The starting design is a 63-residue helical minibinder aimed at a DUF4369 domain-containing protein from Flavobacteriaceae.

Target: MKKKLTLIILLFYIVSCKTSKEPVKIKFTNSTQEVILFYSKKMNTVSVISLPFDIEIINSYSEEKAFRNYTYNYGNQLKGNPIQFYLVDNKELIKQSFSEEKYIDSKKTNKYLIKSKHFVDTTKFNRHFFKPYIEKMQSLKQDTLNIGTISQLKAKHKDLLDQLIKNDSVSFLFYDKKTKSGFKKETLAVEY

Starting design: MIKEIIEEFLKVYKEEIKKFPPSDLKKEIFYQLFNEFMDKYVEELDPIEIEKIYNEAYKILFE

Predicted complex (target, then binder):
């Protein structure tokens, strides 16, 4: 990257003083998205519950920030379960990929949606909650079922939700020229 | 089907992943490429099958 293009601009901004203590801030916000159950024909039961997480990434810094990598760290699940990651733009969901750099303009906030997939053993875990849904999916021969919003799940089944997300976190790998690797990892514990 | 998926993933991404240092960064890039590649299989495979693919690909790339 050519540093000459930014040198003159930086000279004029030195007097302004930085107002941000951190290059970016990440927080969870209330989601209106739906919780989806997945039925496994192989297991003959519900095997996955998909949870939505709305997040904001806030760039309070005077320069653009960028990241490419995102990771959902499952605290109580098997490694390697993929997530779906979306930019929220005017209520449209724009799927994000690793091959795209994700930019957050100076002094701007971007909204993102993460959909995590949680393996459940319905023979041991919250059987009473899952039983009517399993029966419905079997009767209707449906592989997926929308069981309401995450807000409804939180209101009625908080203990289930807390168990599903226990020790979960999300990580973002931001470009940062001040570090040895050229990157800075930001990690946030998952909450609703 | 699991072996074929592992071979396909590595055929496409093994050399690209080998470009990236340091080791921690390389693992993050592996996870992202794996997640992107496996998106088309998430409704066909259960999480246990996905973990098997993850562990085998990781073993090949990082041993």
């Amino acid at each position: 990257m050519k540093k000459k293009l930014t040198l003159i601009i930086l000279l004029f901004y030195i007097v302004s003083c930085k107002t941000s203590k951190e290059p970016v801030k990440i927080k969870f916000t209330n989601s209106t998205q739906e919780v989806i159950l997945f039925y496994s024909k192989k297991m003959n039961t519900v095997s996955v519950i998909s949870l939505p997480f709305d997040i904001e990434i806030i760039n309070s810094y005077s320069e653009e920030k960028a990241f490419r990598n995102y990771t959902y760290n499952y605290g109580n699940q098997l490694k390697g379960n993929p997530i779906q990651f979306y930019l929220v733009d005017n209520k449209e969901l724009i799927k994000q990929s690793f091959s795209e750099e994700k930019y957050i303009d100076s002094k701007k906030t971007n909204k993102y949606l993460i959909k995590s997939k949680h393996f459940v053993d319905t023979t041991k875990f919250n059987r009473h909650f899952f039983k009517p849904y399993i029966e419905k999916m079997q009767s209707l021969k449906q592989d997926t079922l929308n069981i309401g919003t995450i807000s409804q799940l939180k209101a009625k089944h908080k203990d289930l939700l807390d168990q599903l997300i226990k020790n979960d976190s999300v990580s973002f790998l931001f470009y940062d020229k001040k570090t040895k690797s050229g990157f800075k990892k930001e990690t946030l514990a998952v909450e609703y | 089907m699991i072996k074929e998926i592992i071979e396909e993933f590595l055929k496409v991404y093994k050399e690209e992943i080998k470009k990236f240092p340091p080791s921690d960064l390389k693992k993050e890039i592996f996870y992202q490429l794996f997640n992107e590649f496996m998106d088309k299989y998430v409704e066909e495979l259960d999480p246990i099958e996905i973990e098997k693919i993850y562990n085998e690909a990781y073993k090949i790339l990082f041993e």

The binder's second helix lies across the target's Asn69–Thr71 strand and loop residues Pro82 and Phe98. Its third helix meets the target's Leu78–Gly80 loop and Phe119. All structures and binding effects here are computed predictions, not measurements. Each candidate carries substitutions in the binder and is compared with the parent, the best design so far.

## Candidate 1

Q: Is predicted binding increased, decreased or unchanged by P47L + E49Y?

A: Decreased, so the parent stays. In the third helix, Pro47 rests on the target's Phe119 and Glu49 forms a salt bridge with its Lys42. Losing that charge may hurt, but the candidate's placement is uncertain and neither substitution is isolated.

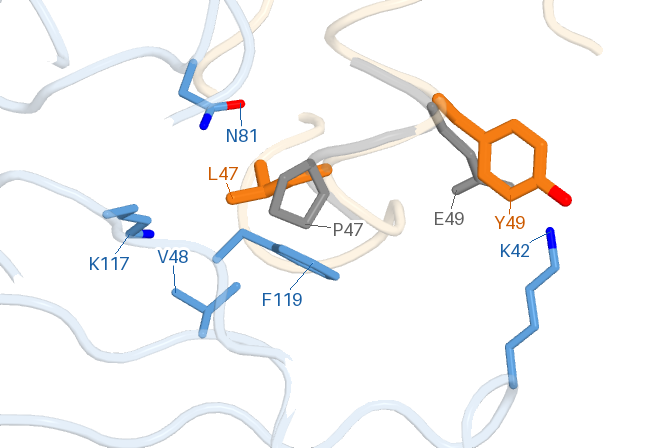
P47L + E49Y overlaid on the parent's pose near target Lys42 and Phe119, with old side chains gray, new ones orange and target residues blue. Dashes in these pictures mark polar contacts in a single prediction; the text goes by what most predictions agree on, which may be fewer bonds.

## Candidate 2

Q: Does L25Y make the modelled binder stickier?

A: No, about equally sticky, and the parent stays. Leu25, in the second helix, touches the target's Leu173 and Phe183. The tyrosine version cannot be positioned reliably, so its contacts are unknown.

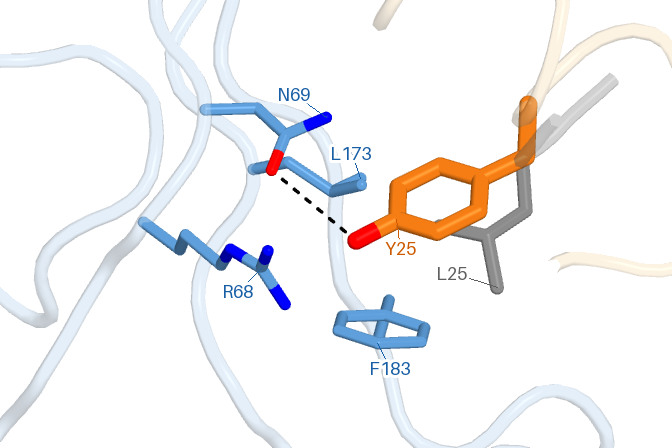
L25Y beside target Leu173 and Phe183.

## Candidate 3

Q: Consider Y31F. Does it raise, lower or preserve predicted binding?

A: Lowers it, and it is dropped. Second-helix Tyr31 leans on the target's Thr71. Phenylalanine lacks only the hydroxyl, suggesting that this group matters, although no dependable pose shows how.

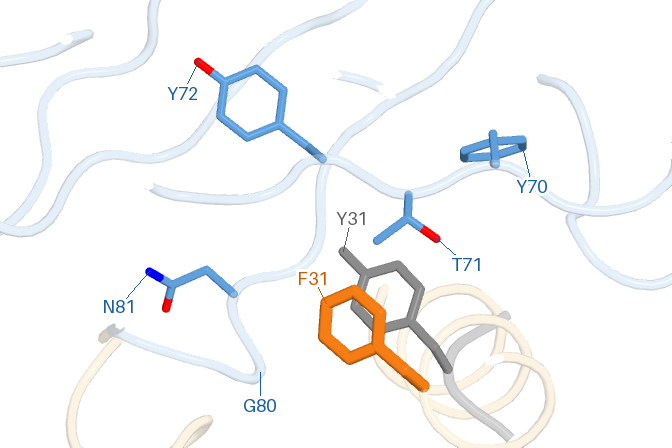
Y31F near target Thr71 and Tyr72.

## Candidate 4

Q: How would predicted binding shift with L33M?

A: It would probably not shift, so Leu33 stays. Both side chains reach from the second helix to the target's Phe98, and the binder's Ile29 adds a contact with target Asn69. Either hydrophobic residue seems adequate here.

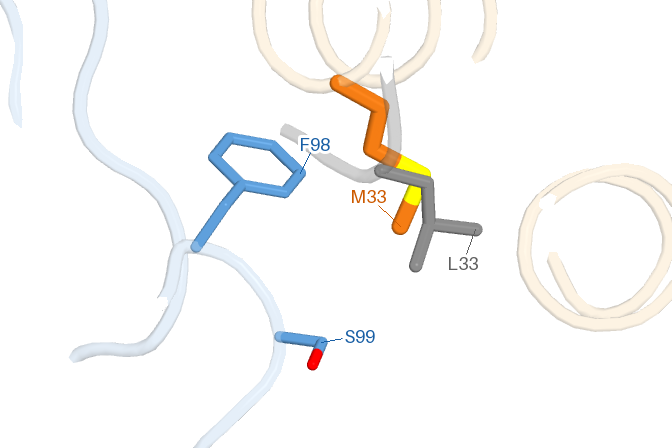
L33M beside target Phe98 and Ser99.

## Candidate 5

Q: Does E51M disrupt the predicted association?

A: Yes, it is weakened, and Glu51 stays. This third-helix glutamate touches the target's Leu78. Methionine might seem a natural partner for leucine, but the candidate has no trustworthy pose, leaving the loss unexplained.

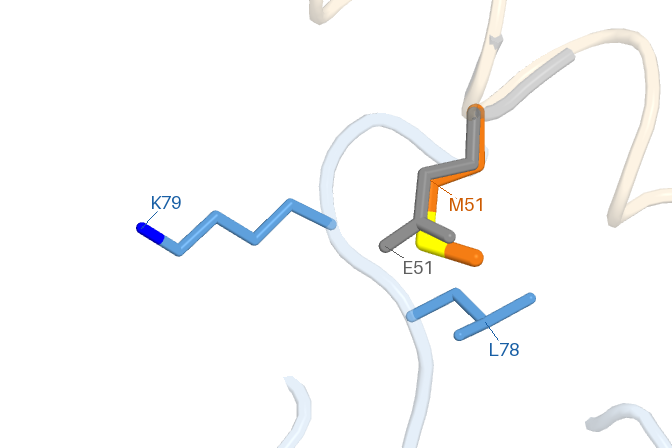
E51M overlaid on the parent's pose, near target Leu78 and Lys79.

## Candidate 6

Q: How is the predicted effect of E28N + I48V classified: increased, decreased or unchanged binding?

A: Decreased, and both are dropped. Second-helix Glu28 pairs with the target's Lys185, while third-helix Ile48 makes no steady contact. Losing the salt bridge is a plausible cause, but the new pose is uncertain and the two effects cannot be separated.

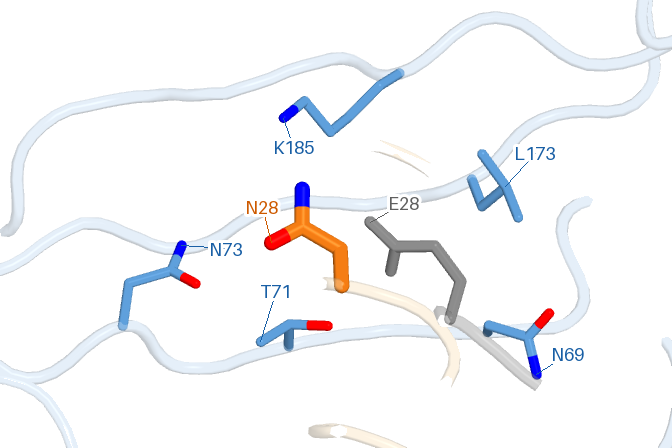
E28N near target Asn69, Thr71 and Lys185.

## Candidate 7

Q: Is the binder predicted to be stickier with Q32L?

A: No, about equally sticky, so the parent stays. Mid-helix Gln32 touches the target's Asn69, Tyr70 and Phe98 and hydrogen-bonds to the Tyr70 backbone. Leucine's side chain cannot make that bond, which may therefore be dispensable, though this candidate's position is unresolved.

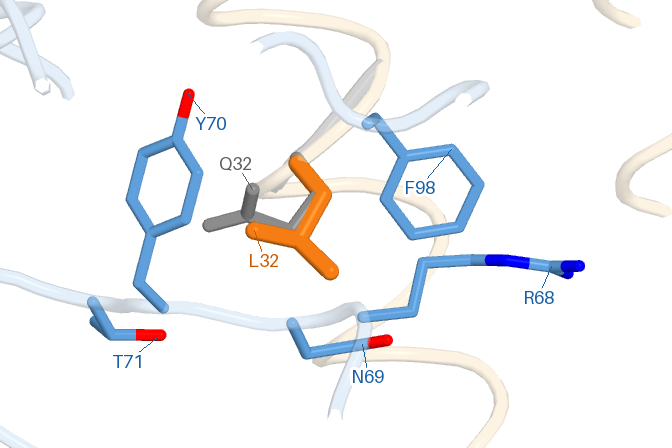
Q32L overlaid on the parent's pose, near target Asn69, Tyr70 and Phe98.

## Candidate 8

Q: Consider E28H. Is computed binding raised, lowered or preserved?

A: Lowered, and Glu28 stays. Histidine cannot supply a negative charge to the target's Lys185. No reliable pose emerges, but this lone substitution strengthens the case for an acid here.

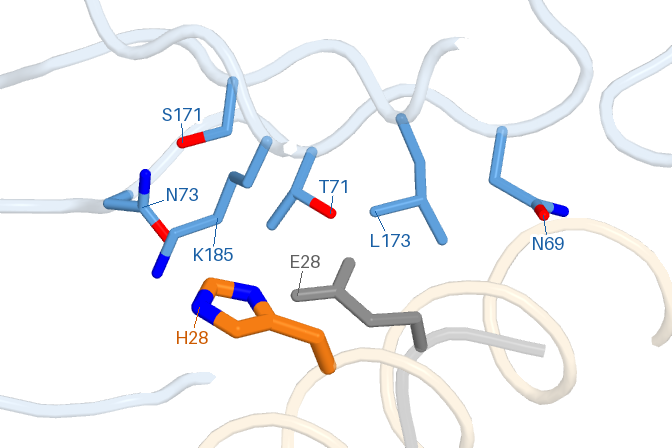
E28H near target Asn69, Leu173 and Lys185.

## Candidate 9

Q: How would modelled binding shift if the binder took on P47Q?

A: It would probably strengthen, and this becomes the parent. Gln47 keeps proline's contact with the target's Phe119, reaches its Leu78 and hydrogen-bonds to its Asn81. A longer, polar side chain seems to suit this loop. Elsewhere, the binder's Val42 gains target Val48, and its Glu43 nears the like-charged target Asp143. Binder residues Asn35, Glu36 and Asp39 lose links to target Pro82, Phe98 and Lys95, respectively.

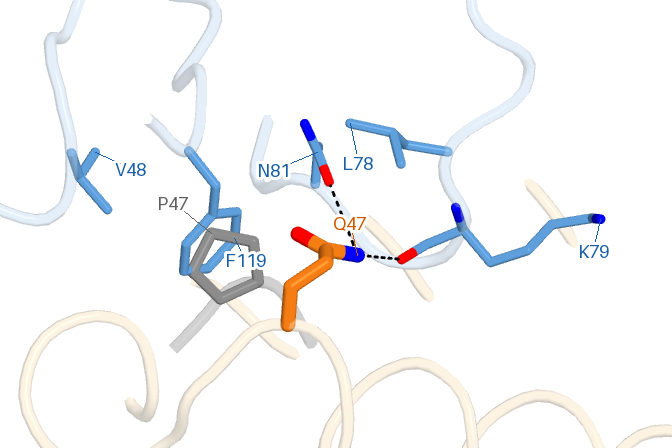
P47Q among target Leu78, Asn81 and Phe119.

## Candidate 10

Q: Does Q32I disrupt association in the prediction?

A: No, it promotes it, and Ile32 is carried forward. In this parent, Gln32 touches the target's Tyr70 and Phe98, whereas isoleucine meets Asn69, Thr71 and Phe98. The binder's Glu28 also gains a hydrogen bond to Asn69 and contact with Thr71, while its Glu36 leaves Tyr70. Since leucine brought no gain in an earlier parent, shape may matter alongside hydrophobicity.

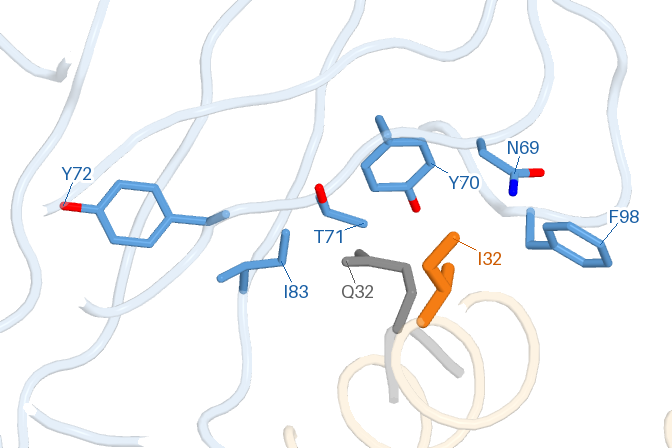
Q32I near target Asn69, Thr71 and Phe98.

## Candidate 11

Q: Does E43K leave predicted binding increased, decreased or unchanged?

A: Increased, giving a new parent. Late in the second helix, Glu43 touches the target's Phe38 but sits near its Asp143. Lysine keeps the Phe38 contact and forms a salt bridge with Asp143, probably turning repulsion into attraction.

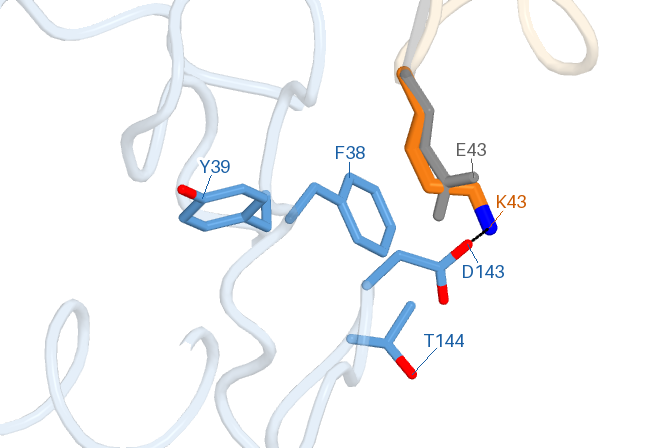
E43K beside target Phe38 and Asp143.

## Candidate 12

Q: Does M38H make the binder stickier, as computed?

A: No, far less sticky, and it is dropped. Second-helix Met38 only grazes the target's Gly80 and Pro82, and the histidine version has no credible placement. Such light contacts do not explain the large loss.

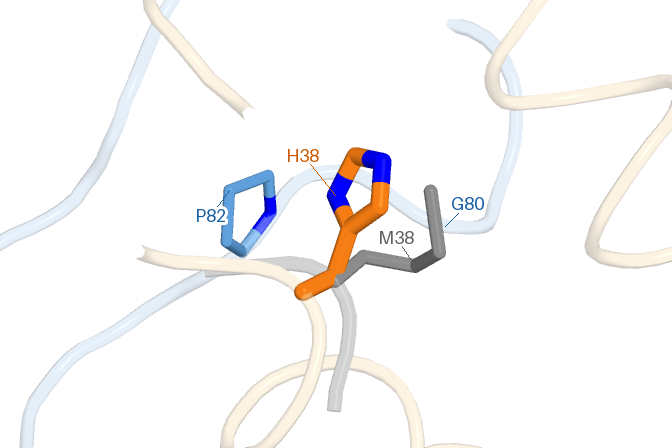
M38H near target Gly80 and Pro82.

## Candidate 13

Q: Consider E16R. Does it raise, lower or preserve expected binding?

A: Lowers it sharply, so Glu16 stays. This first-helix residue just brushes the target's Phe98, whereas arginine hydrogen-bonds to its Ser97 and Ser99. The binder's Phe20 gains target Arg68, and its Glu28 loses target Thr71. The new bonds come with a worse prediction, perhaps because positive charge is unwelcome near Arg68.

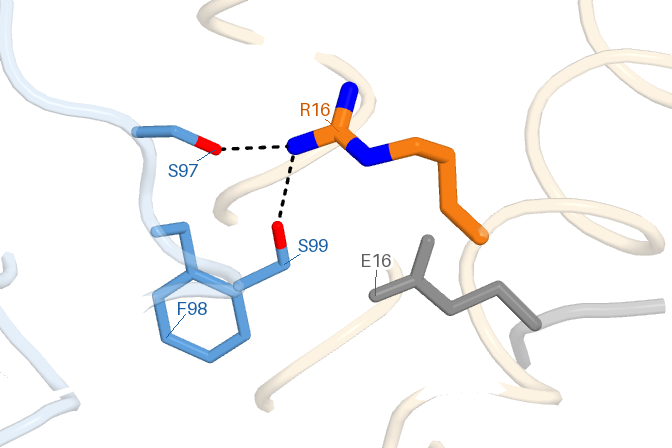
E16R near target Ser97, Phe98 and Ser99, with the parent overlaid on the new pose.

## Candidate 14

Q: How would predicted binding respond to E28S + K43M?

A: It would likely weaken, and the parent stays. Ser28 only skims the target's Asn69 and Thr71, giving up the Asn69 hydrogen bond and Lys185 salt bridge. Met43 still touches target Phe38 and Asp143, but without charge pairing. The binder's Ile32 also loses Thr71. Either substitution, or both, could be responsible.

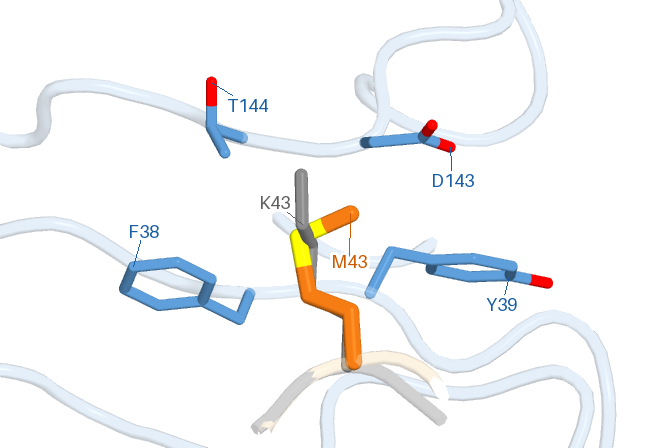
K43M beside target Phe38 and Asp143.

## Candidate 15

Q: Does V42Y disrupt the modelled association?

A: No, it promotes it, and this becomes the parent. Second-helix Val42 touches the target's Phe38, Val48, Pro82 and Lys117. Tyrosine trades Phe38 for Phe119, and its ring probably fills this largely hydrophobic patch better. The binder's Glu51 gains a hydrogen bond to the target's Lys79 backbone, while its Asp39 loses a salt bridge with Lys117.

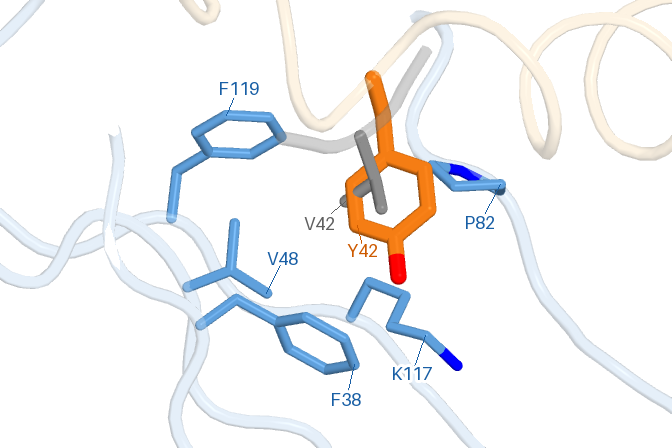
V42Y among target Val48, Pro82, Lys117 and Phe119.

## Candidate 16

Q: Is computed binding increased, decreased or unchanged by I32M?

A: Essentially unchanged, so Ile32 stays. Methionine keeps isoleucine's contacts with target Asn69, Tyr70, Thr71 and Phe98 and adds Leu173. The binder's Asn35 gains a backbone hydrogen bond with target Ile83, and its Glu28 trades Asn69 and Thr71 for packing against Lys185. Its Glu16 loses a salt bridge with target Arg68. Gains and losses may cancel.

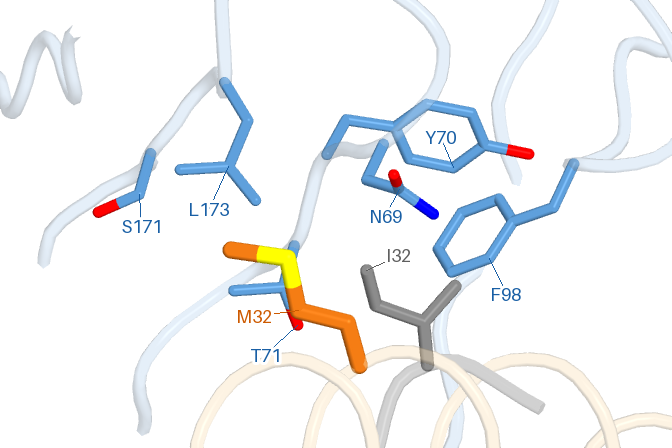
I32M near target Tyr70, Phe98 and Leu173.

## Candidate 17

Q: Does L45T make for a stickier binder in the prediction?

A: No, much less sticky, and it is dropped. Leu45, in the loop between the second and third helices, scarcely reaches the target's Phe119. The candidate cannot be placed with confidence. Leucine may support the binder's own fold, but the contacts do not settle this.

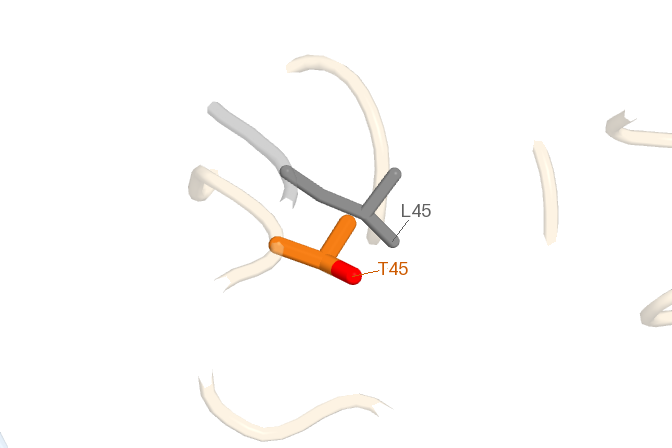
L45T, with no target residue close enough to be drawn.

## Candidate 18

Q: Consider I29V + N35Q. Does the pair raise, lower or preserve predicted binding?

A: Raises it, and both second-helix substitutions are kept. Val29 touches the target's Phe98 as isoleucine did. Asn35 hydrogen-bonds to the target's Asn81 backbone, and the longer Gln35 reaches the backbones of both Asn81 and Tyr72. That extra bond may help, but neither substitution is tested alone.

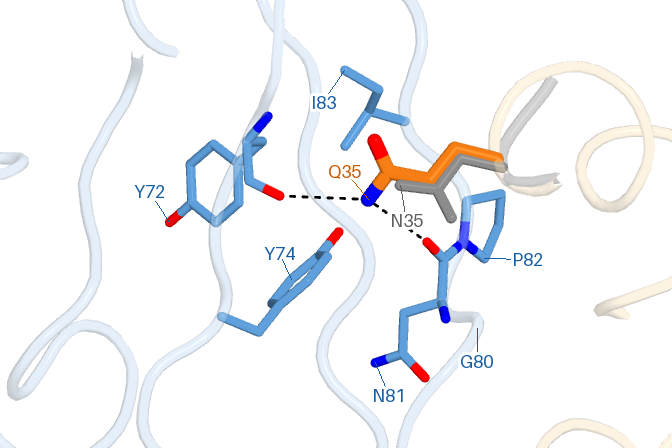
N35Q near target Tyr72 and Asn81.

## The final design

The best design carries I29V + Q32I + N35Q + V42Y + E43K + P47Q. It is predicted to bind far better than the start, with a confidently modelled interface.

Final design: MIKEIIEEFLKVYKEEIKKFPPSDLKKEVFYILFQEFMDKYYKELDQIEIEKIYNEAYKILFE

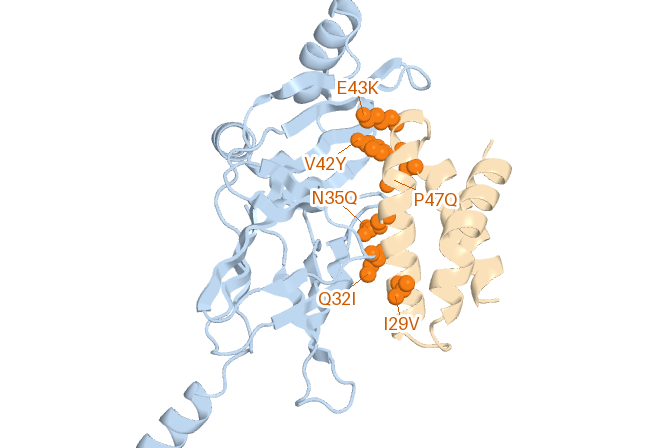
The final complex, with the target pale blue, the binder pale orange and the changed side chains as orange spheres.

## What this target wants

The predictions favor hydrophobic side chains at binder positions 29, 32 and 33 around the target's Phe98, with isoleucine or methionine at 32. They also favor the binder's Tyr42 against target Val48, Pro82, Lys117 and Phe119.

Polar binder residues complete the interface. Tyr31 and Gln35 hydrogen-bond to the target's backbone, while Gln47 and Glu51 engage its Gln77–Lys79 stretch. The acids Glu16, Glu28, Asp39 and Glu49 pair with target Arg68, Lys185, Lys95 and Lys42, respectively. At binder position 43, lysine is favored over glutamate, although its salt bridge with target Asp143 is absent from the final model.

The predictions argue against removing the binder's Glu28 charge or Tyr31 hydroxyl, and against methionine at 51. The largest predicted losses come from E16R, M38H and L45T, so even residues that hardly touch the target deserve caution.